# Mutating a minibinder against a bacterial HIT domain-containing protein

Target, a bacterial HIT domain-containing protein: MQNVIYKDRDIYIEKQESQIPWLKIFTTEPYKELGDLPKELRVRLWDIYDIVESEMKSYYKPTKINMASFANIVSRVHIHVMARFEDDSHYPNPMWGEKLREATIELPDDKEFFERLVKALNS

Starting binder: GKILYLASSKDLLELFEKADEFKEEHKDEDIEYSDDLVKGNDDNFYIAIGDGDYDFDFNDFYKDVVDSAQR

Co-folded model of the target and the binder:
Amino acid sequence: MQNVIYKDRDIYIEKQESQIPWLKIFTTEPYKELGDLPKELRVRLWDIYDIVESEMKSYYKPTKINMASFANIVSRVHIHVMARFEDDSHYPNPMWGEKLREATIELPDDKEFFERLVKALNS
Amino acid sequence: GKILYLASSKDLLELFEKADEFKEEHKDEDIEYSDDLVKGNDDNFYIAIGDGDYDFDFNDFYKDVVDSAQR
């Protein structure tokens, strides 16, 4: 099953399965470190991040958006974007940190979110 | 390994210009850099630049630099 919800020349976006809305933005061309990105690609990546953050905020109404990029799991540059809730399993800890509670977060349909996001990315 | 440089900004372009300047100033050193980037709950972006054998723990990074910046 393909978790890629959007792809163009510069980037592609994958859904991360989680109790919270969680996307990963990859550069289509692999790079090992953020500092390796050509400046033009960095600008495009940040523009894409801004759109993703904005659409997540408007659709899911989270307490906060978290963003992180590091090469702990996959040796290629990607940006995590996560919609966080005060009652999610880890808040205020990052999702990779200590779990503080058992949680189930009720979320609206993610297929509608993906349709909105793709429309915004193509505008 | 250790964090060699830590910077923050609300503007990702400015943040990476700072990171680029640090690396240029230290280009003659024999260092393999690693770049870690987070957005904290204070809505600032933070970049940590470490040496290549830096053992990064995201929870320690978050607690030591990002969480303490919440004001």
């Amino acid at each position: 099953m393909q978790n890629v919800i959007y792809k163009d020349r510069d980037i592609y976006i994958e859904k991360q399965e989680s109790q919270i809305p969680w996307l990963k933005i990859f550069t289509t061309e692999p790079y090992k470190e953020l500092g390796d990105l050509p400046k033009e690609l960095r600008v495009r990546l940040w523009d894409i991040y801004d759109i993703v953050e904005s659409e997540m905020k408007s659709y899911y109404k989270p307490t906060k958006i978290n963003m992180a990029s590091f090469a702990n799991i996959v040796s290629r540059v990607h940006i995590h974007v996560m919609a966080r809730f005060e009652d999610d399993s880890h808040y205020p800890n990052p999702m990779w940190g200590e779990k503080l509670r058992e949680a189930t977060i009720e979320l609206p349909d993610d297929k509608e979110f993906f349709e909105r996001l793709v429309k915004a990315l193509n505008s | 390994g250790k964090i060699l440089y830590l910077a923050s900004s609300k503007d990702l372009l400015e943040l990476f210009e700072k990171a680029d300047e640090f690396k240029e100033e230290h280009k003659d050193e024999d260092i393999e850099y690693s770049d870690d980037l987070v957005k904290g709950n204070d809505d600032n972006f933070y970049i940590a630049i470490g040496d290549g054998d830096y053992d990064f723990d995201f929870n320690d990074f978050y607690k030591d630099v990002v969480d303490s910046a919440q004001r």

All structures and binding outcomes here were predicted by computer rather than measured.

## 1. Val38His, Asn41Ser

In the starting design, the first reference, binder Val38 lay against target Ala68, and Asn41 hydrogen-bonded to target Lys64 and Asn66. With both mutations, affinity was predicted to decrease sharply. No reliable complex emerged, so neither could be singled out, though histidine may have crowded the strand.

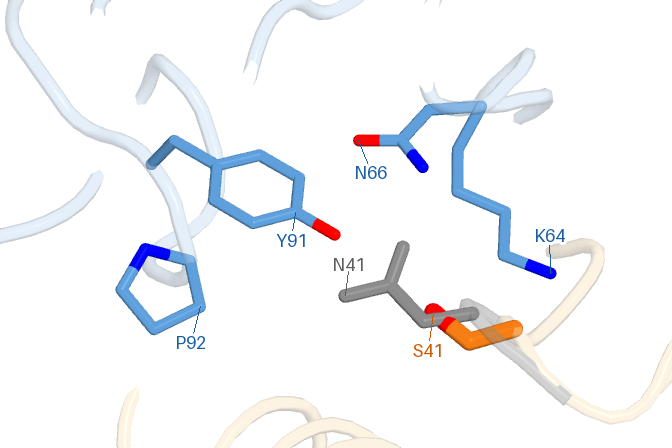
Asn41Ser near target Lys64 and Asn66, with the old side chain gray, the new one orange and target residues blue. The close-ups each come from a single predicted structure, whose polar contacts are dashed; the discussion ignores those that don't recur across predictions.

## 2. Leu12Gln, Phe45His

Binder Leu12, in helix 1, touched target Trp46 and Met67; Phe45, in strand 3, touched target Tyr49 and Met67. Where both were mutated, predicted affinity fell steeply. The binder could not be placed with confidence, perhaps because polar side chains suited this hydrophobic patch poorly.

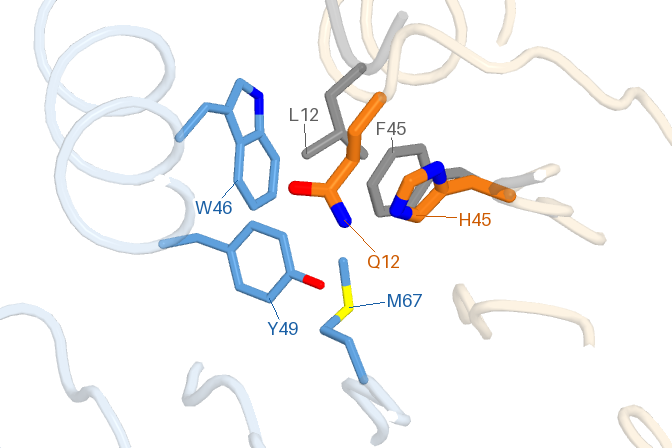
Leu12Gln and Phe45His, overlaid on the reference pose, with target Trp46, Tyr49 and Met67.

## 3. Leu13Asn, Ser34Arg

Binder Leu13 grazed target Val43 and Trp46, and Ser34, in strand 2, grazed target Glu33. Predicted affinity for this pair was classed as improved, and the candidate became the reference. Asn13 stayed peripheral, Arg34 rested against Glu33, and binder Asn41 lost its bond to target Asn66. Positive charge near the glutamate may have helped, but neither mutation was tested alone.

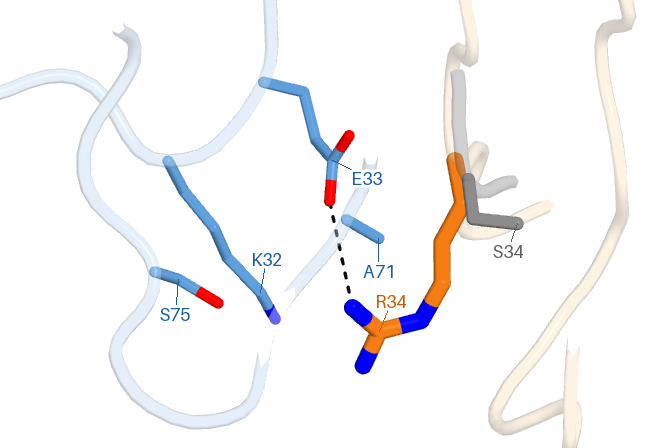
Ser34Arg with target Lys32, Glu33 and Ala71.

## 4. Leu12Ile, Val38Pro, Lys39Val, Phe45Tyr

Binder Leu12 and Phe45 covered the hydrophobic patch, Val38 brushed target Met67 and Ala68, and binder Lys39 formed a salt bridge with target Glu53 and a backbone bond with Met67. Under these mutations, predicted affinity went far down. No dependable pose was found. Proline may have distorted strand 2, and valine could not supply the salt bridge.

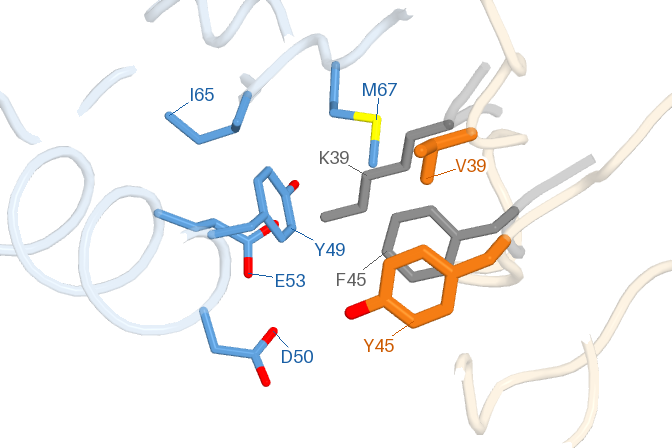
Lys39Val and Phe45Tyr, overlaid on the reference pose, with target Tyr49, Glu53 and Met67.

## 5. Lys23Tyr, Leu37Thr, Asn41Tyr, Phe45Ile

Binder Leu37 nestled among target Leu34, Trp46 and Met67, its backbone paired with Ser69. Lys23 skimmed target Gly35, Asn41 bonded to target Lys64, and Phe45 met target Tyr49 and Met67. The mutations greatly weakened predicted binding. The pose was uncertain, but smaller, β-branched residues at 37 and 45 plausibly left the patch underfilled.

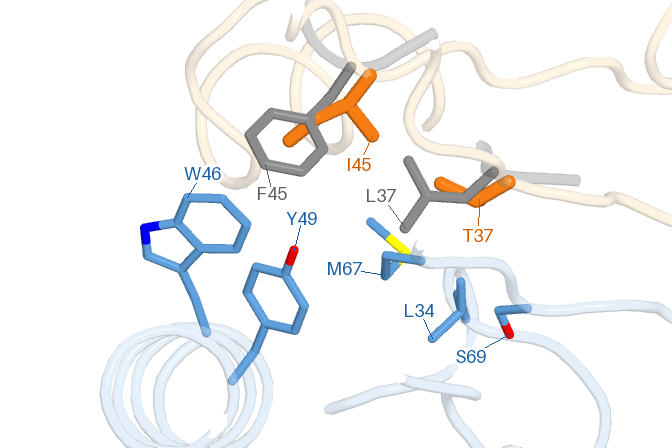
Leu37Thr and Phe45Ile with target Leu34, Trp46, Tyr49 and Met67.

## 6. Arg34Ser, Phe58Pro

Binder Arg34 touched target Glu33, and loop residue Phe58 touched target Ala68, Phe70 and Trp96. With both replaced, affinity was expected to stay about the same, and the reference stood. Ser34 made only light contact, while Pro58 still reached Phe70 and Trp96. New contacts from binder Asn41 to target Asn66 and binder Asn59 to target Gly97 may have offset the losses.

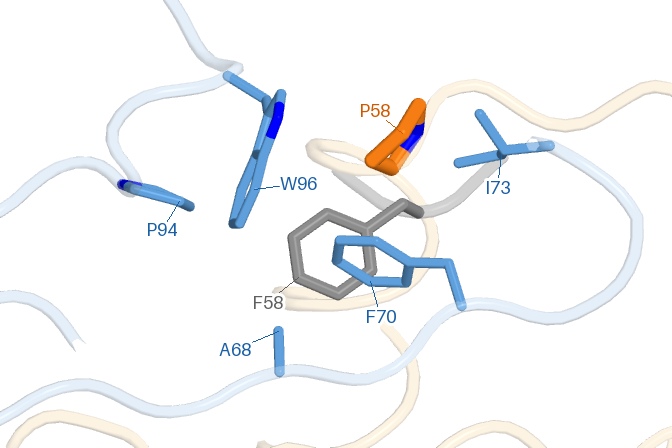
Phe58Pro with target Ala68, Phe70 and Trp96.

## 7. Leu12Phe, Asn13Gln, Asp36Thr, Phe45Tyr

Binder Leu12 and Phe45 shared target Tyr49 and Met67, Asn13 skirted target Val43 and Trp46, and Asp36 touched target Phe70 and bonded to the Ala71 backbone. Where these mutations were made, modelled affinity dropped sharply. Phe12 kept only Trp46, Tyr45 traded Tyr49 for Trp46, Thr36 lost the hydrogen bond, and Gln13 remained marginal. The larger side chains probably fitted the patch less well.

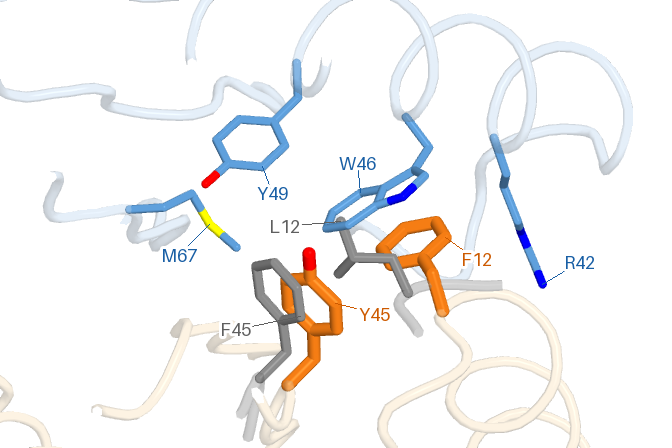
Leu12Phe and Phe45Tyr with target Trp46, Tyr49 and Met67.

## 8. Glu17Gln, Asp20Glu, Arg34Lys, Leu37Ile

Binder Glu17 had no steady partner, Asp20 paired with target Lys39 and Arg42, Arg34 touched target Glu33, and Leu37 sat in the patch. Predicted affinity for this set was severely compromised. Lys34 gained a salt bridge to Glu33, but Glu20 formed none, Ile37 missed target Trp46, and binder Leu12 left target Tyr49 and Met67. Those losses apparently outweighed the gains, suggesting that shape mattered even in conservative swaps.

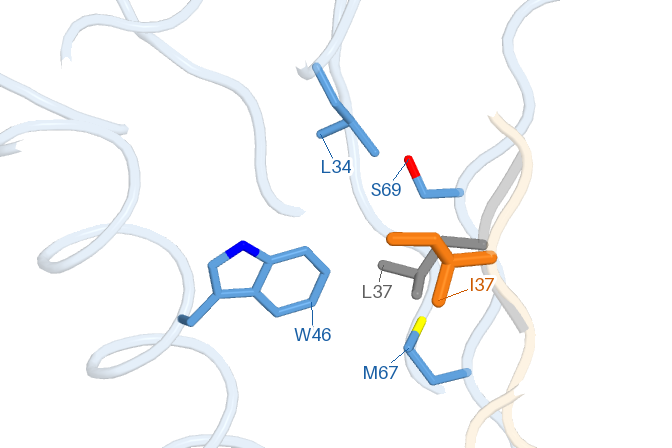
Leu37Ile with target Leu34, Trp46, Met67 and Ser69.

## 9. Asn41Trp, Tyr62Val

Binder Asn41 made a backbone bond to target Lys64; Tyr62, in helix 2, bonded to target Asn66 and touched Pro94. Under these mutations, predicted affinity held roughly steady, and the reference was kept. Trp41 retained the bond and lay against target Lys64 and Tyr91, while Val62 touched target Phe70 and Pro94. Added packing may have balanced the lost Asn66 bond.

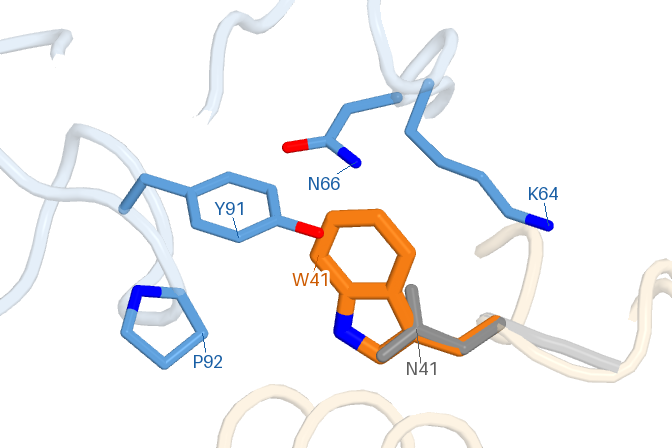
Asn41Trp with target Lys64 and Tyr91.

## 10. Phe16Glu, Asp20Glu

In helix 1, binder Phe16 leaned on target Leu34, Arg42 and Trp46, and Asp20 paired with target Lys39 and Arg42. The mutations strongly weakened computed binding. Both glutamates formed salt bridges to Arg42, but Glu16 lost Leu34, Glu20 lost target Lys39, and binder Asp35 lost its hydrogen bonds. Charge pairing seemed a poor substitute for aromatic packing.

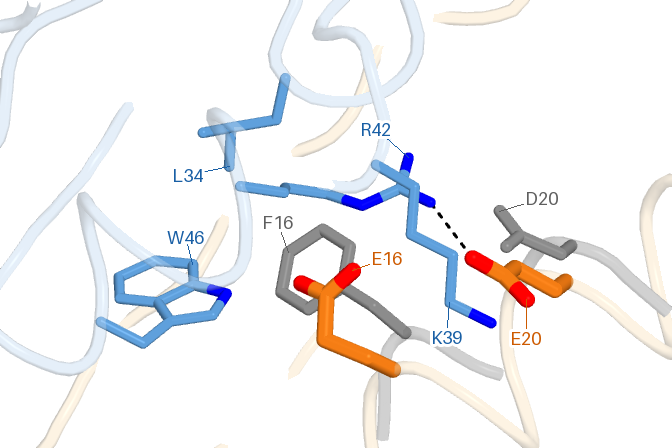
Phe16Glu and Asp20Glu with target Leu34, Lys39, Arg42 and Trp46.

## 11. Leu12Asn, Arg34Asp

Binder Leu12 spanned target Trp46, Tyr49 and Met67, and Arg34 adjoined target Glu33. Given both mutations, affinity was expected to decrease greatly. Asn12 reached only Trp46, and Asp34 put negative charge beside Glu33. Lost hydrophobic contact and repulsion could both have contributed.

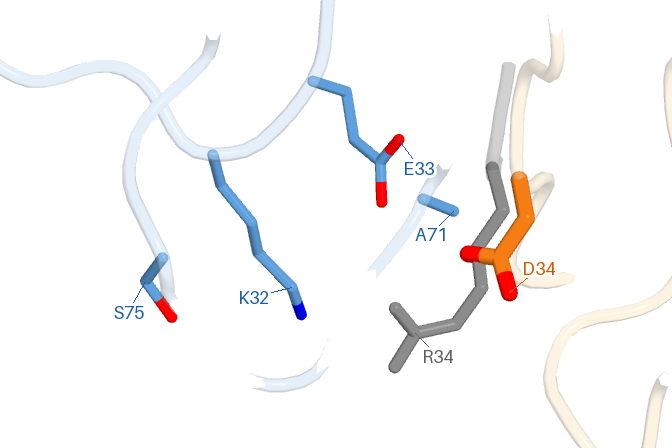
Arg34Asp with target Glu33 and Ala71.

## 12. Leu37Gln, Phe45Ile

Binder Leu37 and Phe45 together covered target Leu34, Trp46, Tyr49 and Met67. Where both were replaced, predicted affinity plunged. As in candidate 5, which shared Phe45Ile, no trustworthy pose resulted. Burying a polar amide, losing the ring, or both may have been responsible.

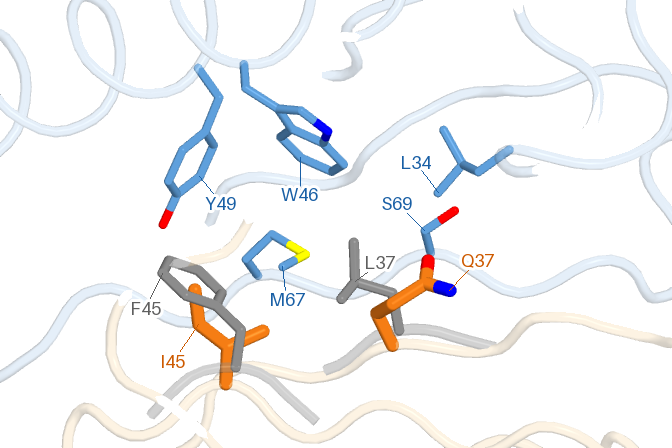
Leu37Gln and Phe45Ile with target Leu34, Trp46, Tyr49 and Met67.

## 13. Asp20Asn, Tyr62Phe

Binder Asp20 paired with target Lys39 and Arg42, and Tyr62 contacted target Asn66 and Pro94. Predicted affinity for this candidate was classed as compromised. Neutral Asn20 lost the salt bridges. Phe62, lacking a hydroxyl, lost the Asn66 bond but added target Phe70 and Trp96, packing that apparently did not repay the polar losses.

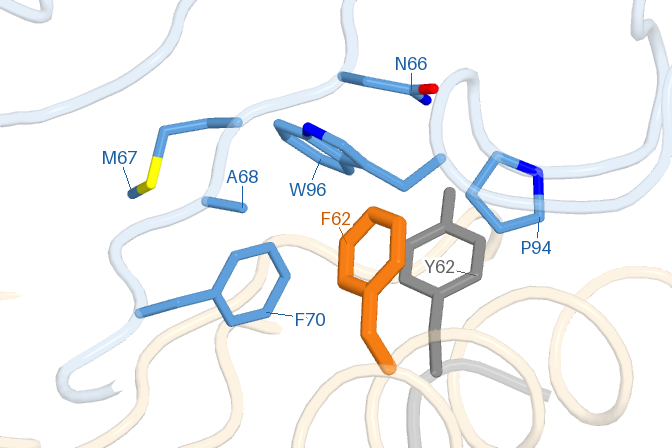
Tyr62Phe with target Asn66, Phe70, Pro94 and Trp96.

## 14. Phe16Tyr, Asp35Glu, Lys39Arg, Phe58Met

Binder Phe16 touched target Leu34, Arg42 and Trp46; Asp35 bonded to target Glu33 and Gly35; binder Lys39 paired with target Glu53; and Phe58 met target Ala68, Phe70 and Trp96. Under these mutations, modelled affinity went down. Most contacts survived: Glu35 and Arg39 added hydrogen bonds to target Ala71 and Tyr49, respectively, and Met58 exchanged Ala68 for target Ile73. The contacts did not explain the decline.

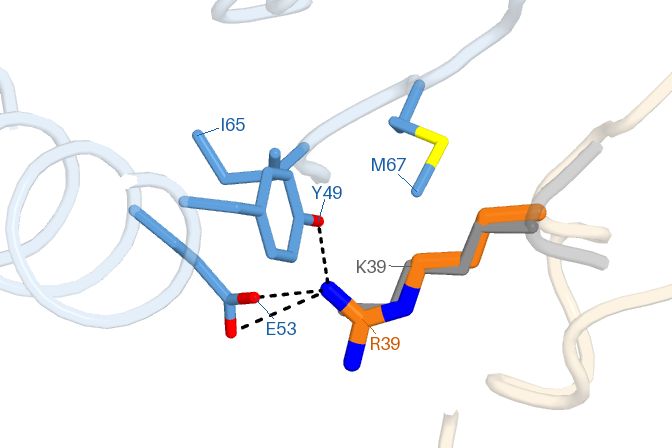
Lys39Arg with target Tyr49, Glu53 and Met67.

## 15. Asn41Asp, Phe56Tyr, Phe58Met, Gln70Leu

Binder Asn41 bonded to target Lys64, Phe58 touched target Ala68, Phe70 and Trp96, and Phe56 and Gln70 had no steady partners. The mutations improved predicted binding, and this candidate became the reference.

The pose shifted. Asp41 formed a salt bridge with Lys64, and Leu70, in helix 2, settled against target Asn66, Phe70, Pro94 and Trp96, its backbone bonding to Arg84. Binder Ser68 and Ala69 gained backbone bonds to the target, whereas Tyr56 and Met58 made no lasting contact and Tyr62 left Pro94. Leucine may have anchored the helix end on this nonpolar surface, though no mutation was isolated.

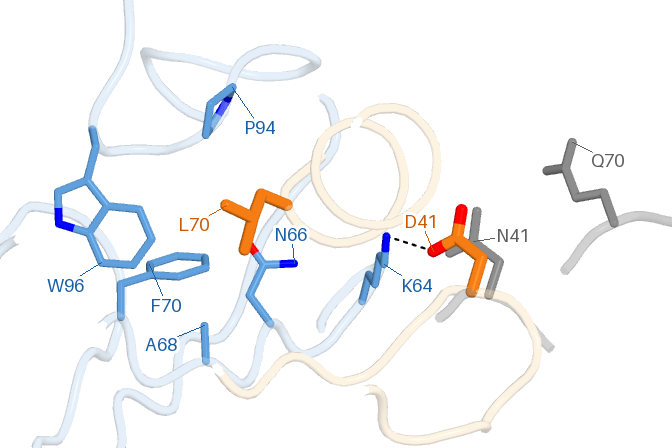
Gln70Leu and Asn41Asp, with the old binder overlaid on the new pose, near target Lys64, Phe70, Pro94 and Trp96.

## 16. Phe22Tyr, Asp35Tyr

Binder Phe22 had no steady contact; Asp35 touched target Leu34 and bonded to Gly35 and the like-charged Glu33. With both mutations, affinity was predicted to decrease. Tyr22 stayed unengaged. Tyr35 removed the repulsion and gained a backbone bond to target Ala71 but lost the Gly35 bond, and binder Ser68 and Ala69 lost their bonds too. A loosened helix end may have contributed.

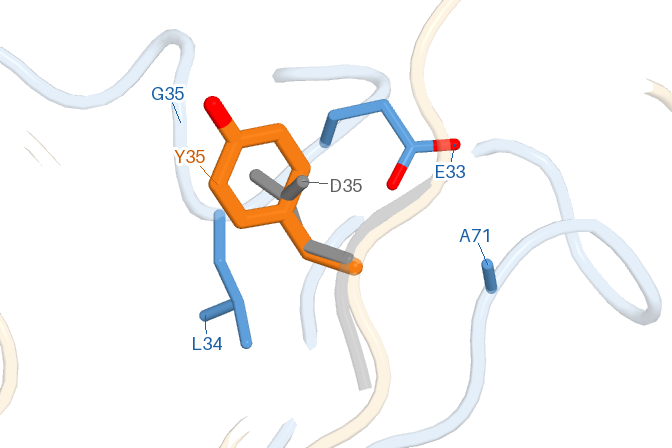
Asp35Tyr with target Glu33, Leu34, Gly35 and Ala71.

## The final design

Candidate 15 was the best overall, with predicted binding far better than at the start. It carried Leu13Asn, Ser34Arg, Asn41Asp, Phe56Tyr, Phe58Met and Gln70Leu.

Final binder: GKILYLASSKDLNELFEKADEFKEEHKDEDIEYRDDLVKGDDDNFYIAIGDGDYDYDMNDFYKDVVDSALR

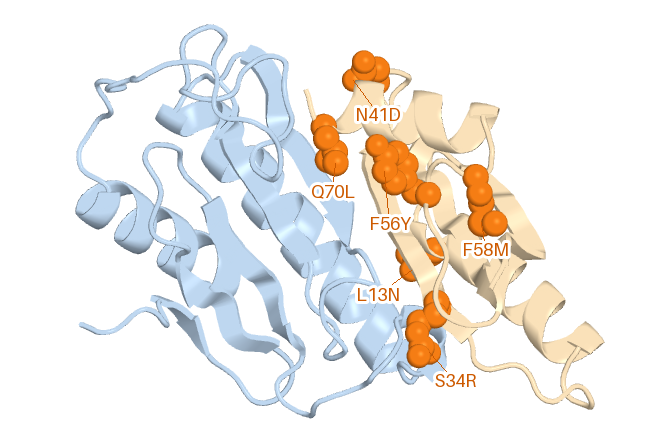
The final complex, with the target pale blue, the binder pale orange and side chains that differ from the start as orange spheres.

## What the target wanted

The predictions favored leucines at binder positions 12 and 37 and phenylalanines at 16 and 45, covering target Leu34, Trp46, Tyr49 and Met67. Every candidate that altered one fared worse, though always alongside other mutations. Beside this core, they favored strand 2 backbone bonds to target Met67 and Ser69, and salt bridges from binder Asp20, Lys39 and Asp41 to target Arg42, Glu53 and Lys64, respectively. A second surface, target Phe70, Pro94 and Trp96, suited a nonpolar side chain such as binder Leu70.

Binder positions 34, 41, 58 and 62 tolerated some variety. The predictions argued against polar, β-branched or bulkier replacements in the core, proline in strand 2, replacing Asp20 or Asp35, and adding an acid beside target Glu33.